The target is an HTH cro/C1-type domain-containing protein.

Target sequence: MPIILRLDVMMARRKVRSNVLARAIGITEANLSLLKSGKVKGMKFDTLEALCAFLHCQPGDILEYAPEQTPDQLPDHEQDTLKRA

Starting binder sequence: GISAKELFKRAFREIVREQGGSPDYEAKREKIATLMGFIASEPSPITRASARRILERAAREAGFSPEEKAEFERILLRVVDEALQ

Every structure and binding outcome here is a prediction from modeled complexes of target and binder, not a measurement.

Q: The first step is Arg13Trp, in the binder's first helix, where the arginine forms a salt bridge with the target's Glu49. Is it likely to strengthen binding?

A: Yes, likely. The tryptophan rests against the target's Glu49 and Ala53, and the binder's Tyr25 picks up packing on target Phe54. Covering this helical surface with a broad ring seems to be worth more than the charge pair. Arg13Trp joins the running best.

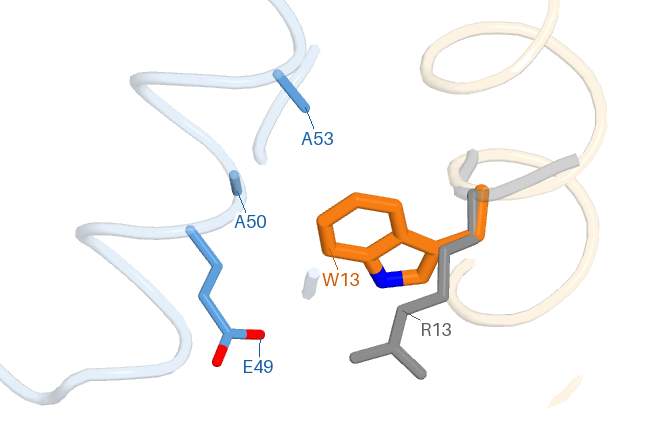
Arg13Trp beside target Glu49, Ala50 and Ala53, with the old side chain in gray, the new one in orange and target residues in blue. Only one of the repeated predictions is pictured each time, with dashes for its possible hydrogen bonds; the text follows the consensus of the predictions, so the two can differ.

Q: Arg78, in the binder's fourth helix, has no steady contact with the target. Does Arg78Ser hurt predicted binding?

A: Yes, it is predicted to hurt. Serine makes no steady contact either, so the interface offers no explanation. It is a poorer helix former than arginine, which might matter to the fold. Arg78 stays.

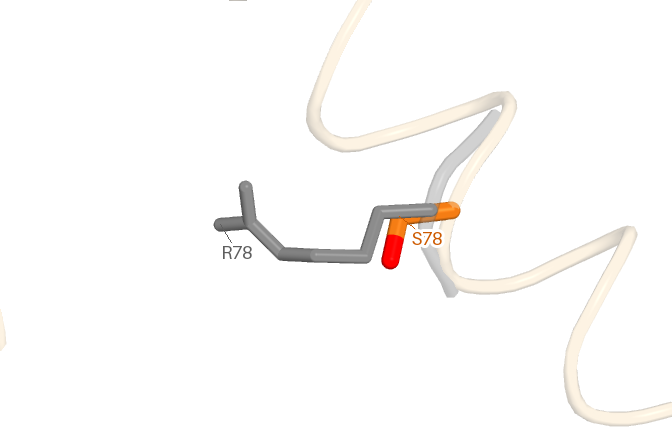
Arg78Ser, with no target residue close enough to be drawn.

Q: Gln19, in the binder's first helix, also lacks a steady target contact. After Gln19Leu, is the binder expected to attach better than the running best?

A: Yes, it is expected to attach better. The leucine has no lasting contact of its own, so any benefit is probably indirect, perhaps through firmer packing within the binder. The running best now carries Arg13Trp and Gln19Leu.

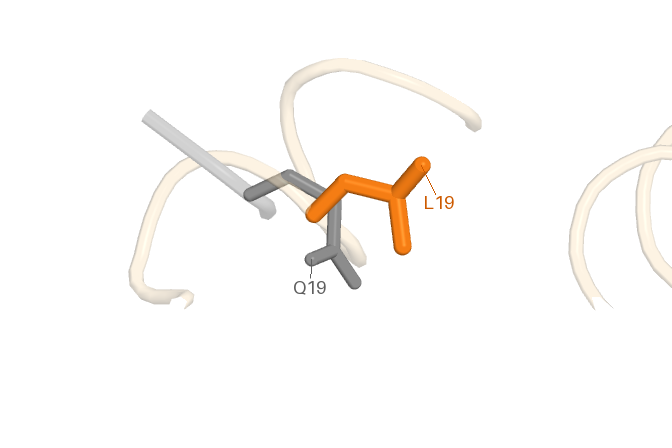
Gln19Leu, with no target residue near enough to show.

Q: Ala33, in the binder's second helix, sits against the target's Val20 and Ala24. Does Ala33Trp leave predicted binding increased, decreased or unchanged?

A: Decreased, and sharply. The model no longer finds a reliable way to seat the binder. The two helices probably approach so closely here that a methyl group fits and a double ring cannot. Ala33 stays.

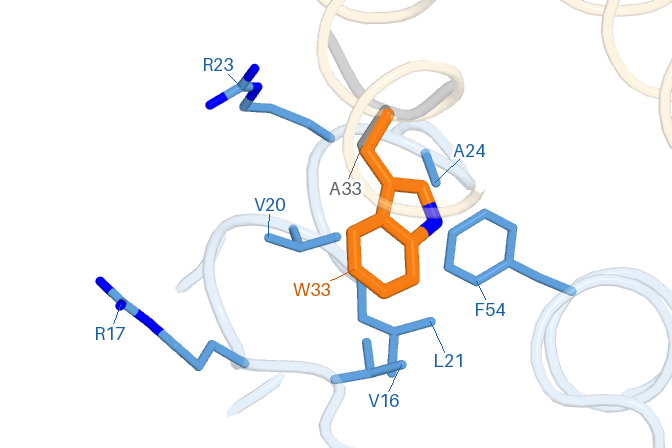
Ala33Trp overlaid on the earlier design's pose, with target Val16, Arg17, Val20, Leu21, Arg23, Ala24 and Phe54.

Q: This step returns to Arg78Ser, now with Leu19 in the binder and Arg78 still making no steady target contact. Is it likely to strengthen binding?

A: No, it probably weakens it. Once again the serine forms nothing lasting with the target, and the contacts leave the loss unexplained. The same result in two backgrounds suggests that the arginine helps indirectly, and it is kept.

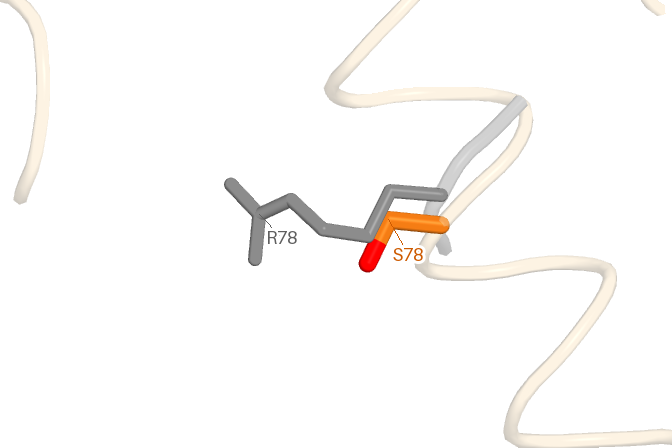
Arg78Ser in the Leu19 background, with no target residue in drawing range.

Q: In the running best, Glu30 on the binder's second helix leans on the target's Val20. Does Glu30Tyr hurt predicted binding?

A: Yes, the model says it does. The tyrosine only grazes the target's Val20 and Arg23, so its extra bulk buys no firm packing. It also removes a negative charge from beside an arginine-rich stretch of the target, which may add to the cost. The mutation is dropped.

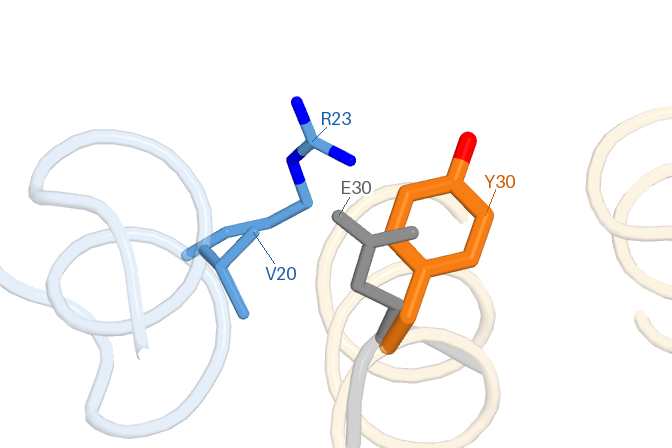
Glu30Tyr next to target Val20 and Arg23.

Q: Leu7, in the binder's first helix, holds no steady contact with the target. After Leu7Phe, is the binder expected to attach better?

A: No, the prediction is about as before. Phenylalanine does not engage the target either, and the position seems to tolerate one hydrophobic side chain as well as the other. The running best keeps Leu7.

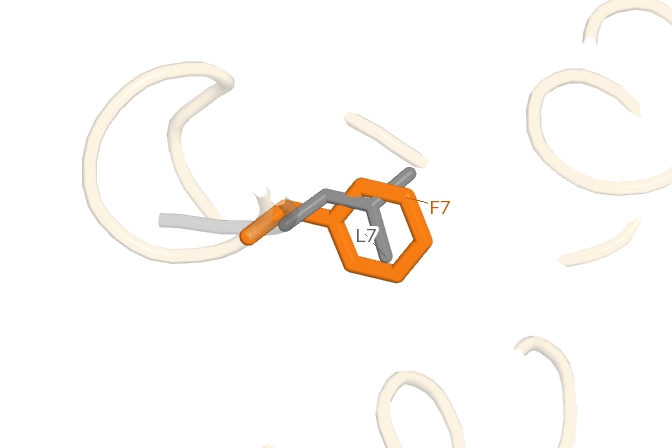
Leu7Phe, with no target residue close enough to appear.

Q: Ile32, in the binder's second helix, packs against the target's Phe54. How would you classify predicted binding after Ile32Glu: increased, decreased or unchanged?

A: Decreased, by a wide margin, and no dependable binding pose emerges. A carboxylate is costly to strip of water and makes a poor partner for a phenyl ring, so it probably disrupts the hydrophobic fit that isoleucine provides. Ile32 stays.

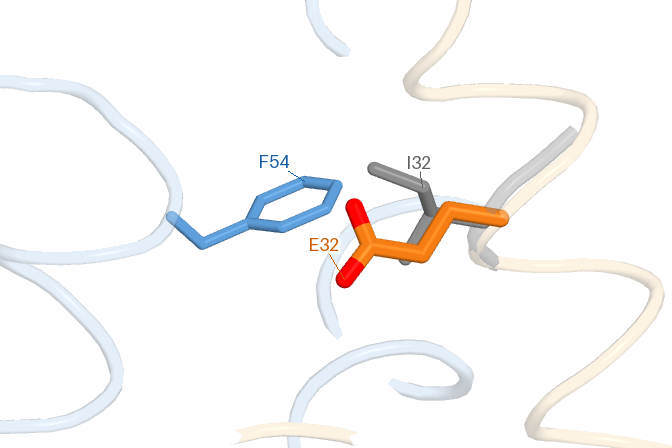
Ile32Glu superimposed on the earlier design's pose, beside target Phe54.

Q: Arg29, in the binder's second helix, lies against the target's Arg14, Phe54 and Leu55 and hydrogen bonds to the backbone of the last two. It also brings its positive charge close to that of Arg14. Is Arg29Gly likely to strengthen binding?

A: No, it probably weakens it a great deal. Glycine merely brushes the target's Val20 and Phe54. Elsewhere, the binder's Glu30 gains a salt bridge and Ala33 gains packing, both with target Arg23, while Trp13 loses its contact with target Ala50 and Glu30 loses target Val20.

The arginine's packing and hydrogen bonds appear to far outweigh any repulsion from Arg14, and glycine may loosen the helix too. Arg29 is retained.

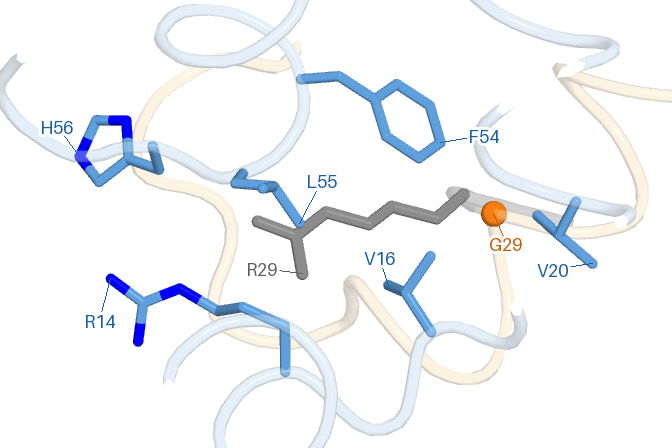
Arg29Gly among target Arg14, Val16, Val20, Phe54, Leu55 and His56.

Q: Back at the binder's Ile32, which rests on target Phe54, does Ile32Leu hurt predicted binding?

A: Yes, it is predicted to hurt badly. Leucine still packs on Phe54, and the binder's Phe12 even adds a contact with target Ala53, so the contacts do not account for the drop. With both glutamate and leucine faring poorly, the site may need isoleucine's particular shape, branched close to the backbone, as well as its hydrophobicity. Ile32 stays.

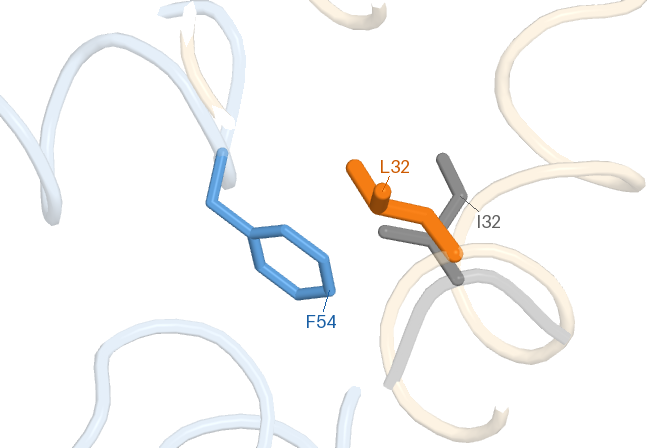
Ile32Leu beside target Phe54.

Q: Phe8, in the binder's first helix, lies on the target's Ile25 and on Gly26 in the adjoining loop. After Phe8Leu, is the binder expected to attach better?

A: No, it is expected to attach far less well. Leucine loses Ile25 and only skims Gly26. Glycine leaves the target's backbone exposed, and a flat ring can probably cover that surface in a way the shorter, branched side chain cannot. Phe8 is kept.

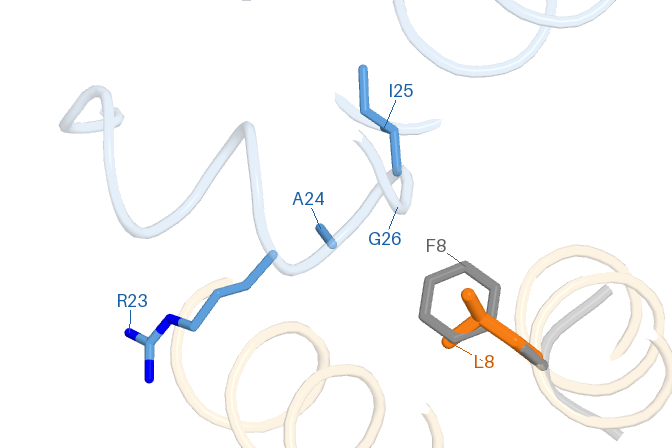
Phe8Leu with target Arg23, Ala24, Ile25 and Gly26.

Q: Phe12, one turn along the same binder helix, nestles among the target's Ala24, Ile25, Ala50 and Phe54. With Phe12Trp, is predicted binding increased, decreased or unchanged?

A: Greatly decreased. The modeled binder does not settle into any convincing position. Phenylalanine seems to fill this hydrophobic pocket between two target helices already, leaving no room for a larger ring. The running best keeps Phe12.

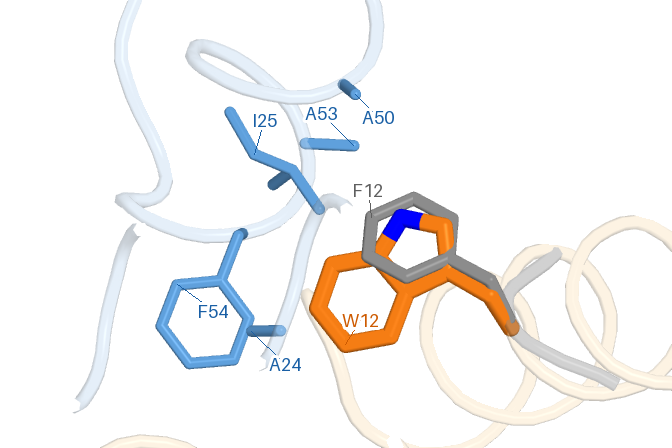
Phe12Trp placed on the earlier design's pose, with target Ala24, Ile25, Ala50, Ala53 and Phe54.

Q: Tyr25, in the binder's second helix, hydrogen bonds to the backbone of target Phe54 and packs against target His56. Is Tyr25Leu likely to strengthen binding?

A: No, it probably weakens it. Leucine makes only glancing contact with the target's Ala53, Phe54 and His56. It has neither a hydroxyl for the hydrogen bond nor a ring to lay against the histidine, and either loss could contribute. Tyr25 stays.

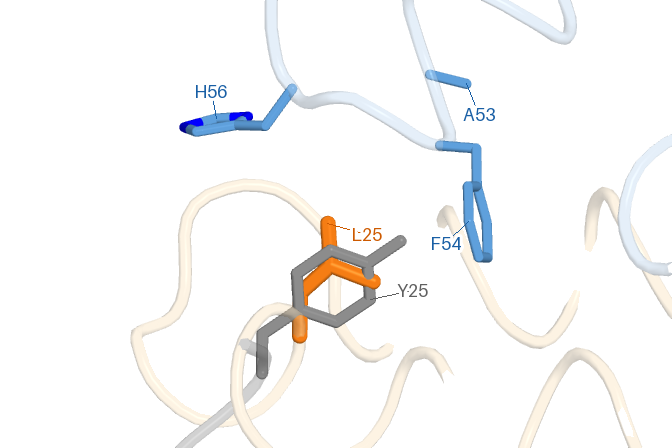
Tyr25Leu near target Ala53, Phe54 and His56.

Q: Thr34, in the binder's second helix, just brushes the target's Arg23. Does Thr34His hurt predicted binding?

A: Yes, modeled binding is weaker. Histidine touches Arg23 just as lightly, although the binder's Ala33 now packs against that arginine. The contacts give no clear cause for the decline, and the mutation is not carried forward.

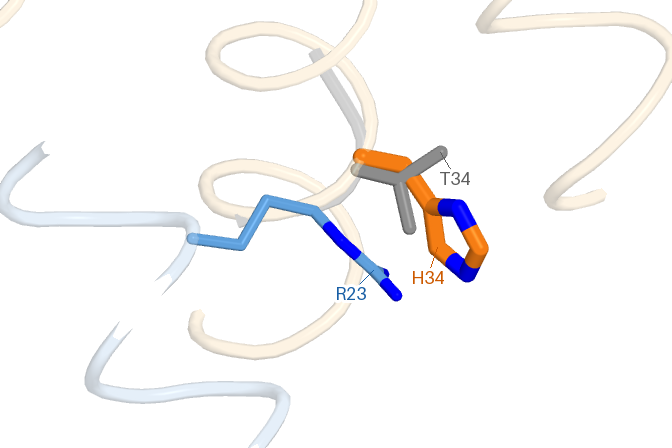
Thr34His next to target Arg23.

Q: This step revisits the binder's Ala33, tucked against target Val20 and Ala24. After Ala33Lys, is the binder expected to attach better?

A: No, it is expected to attach much less well, and the model cannot place it with any certainty. Lysine and tryptophan differ in chemistry, but both are far larger than alanine, so lack of space is the likeliest shared cause. A positive charge near the target's arginines may make matters worse. Ala33 remains.

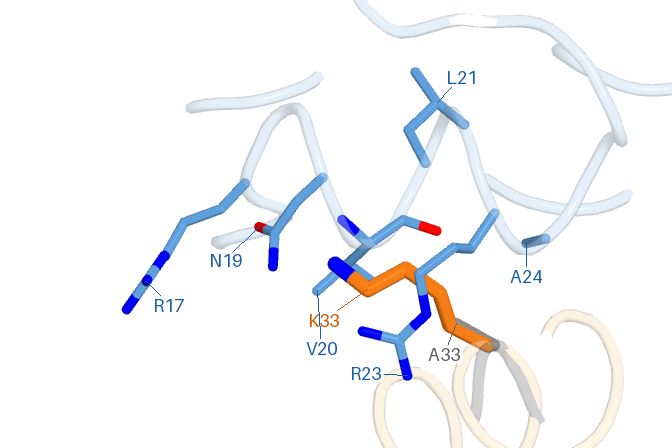
Ala33Lys overlaid on the earlier design's pose, with target Arg17, Asn19, Val20, Leu21, Arg23 and Ala24.

Q: The binder's Phe8 still covers target Ile25 and Gly26. Would you class predicted binding after Phe8Ile as increased, decreased or unchanged?

A: Decreased, and steeply. Like leucine, isoleucine loses Ile25 and hardly reaches Gly26, and a new contact between the binder's Phe12 and target Ala53 does not make up for it. Both results suggest that this spot needs the reach and flat face of a ring. Phe8 stays.

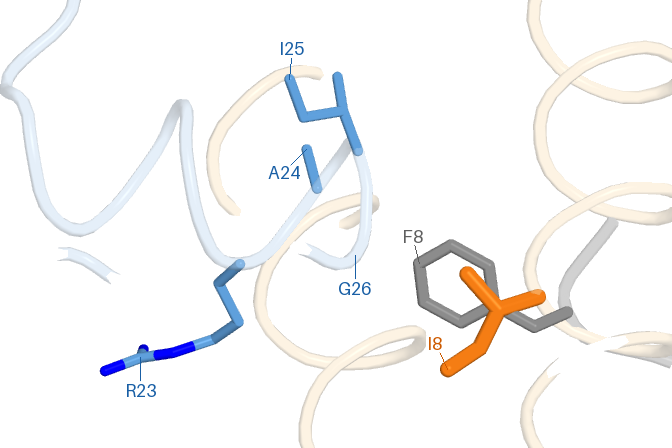
Phe8Ile with target Arg23, Ala24, Ile25 and Gly26.

The best design overall carries Arg13Trp and Gln19Leu, and its predicted binding is far better than that of the starting binder.

Final binder sequence: GISAKELFKRAFWEIVRELGGSPDYEAKREKIATLMGFIASEPSPITRASARRILERAAREAGFSPEEKAEFERILLRVVDEALQ

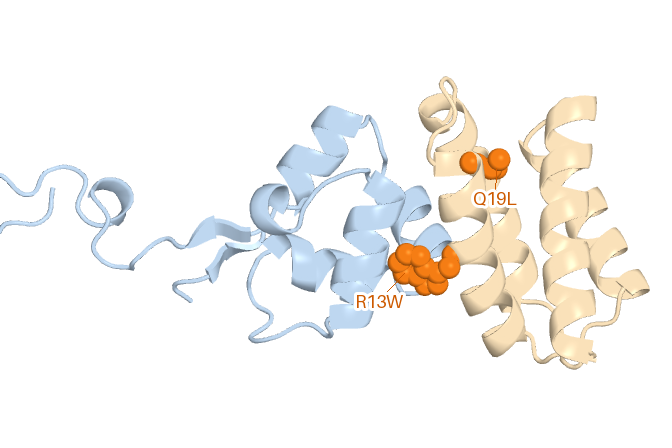
The whole final complex, with the target in pale blue, the binder in pale orange and the side chains that differ from the start as orange spheres.

For this target, the predictions favor a closely fitted, largely hydrophobic face built from the binder's first two helices. On the first, they favor phenylalanine at position 8 over target Ile25 and Gly26, and phenylalanine at 12 in the pocket formed by target Ala24, Ile25, Ala50 and Phe54. Tryptophan is preferred to arginine at 13, where it lies across target Glu49, Ala50 and Ala53 in the final model. Leucine is favored at 19 despite making no steady contact.

On the second helix, they favor Tyr25 and Arg29 for packing and for hydrogen bonds to the target's backbone around Phe54 and Leu55. They also favor isoleucine at 32 against target Phe54, a small alanine at 33 against target Val20 and Ala24, and glutamate at 30 beside target Val20. The binder's Val16, Gly20 and Met36 contact target Ala53, His56 and Ala24 respectively, but no step tests them.

The largest predicted losses come from crowding binder positions 12 or 33, replacing the ring at 8 with a branched side chain, stripping the side chain from 29, or exchanging Ile32, even for leucine. Smaller losses argue against leucine at 25, larger rings at 30 and 34, and serine at 78, away from the interface.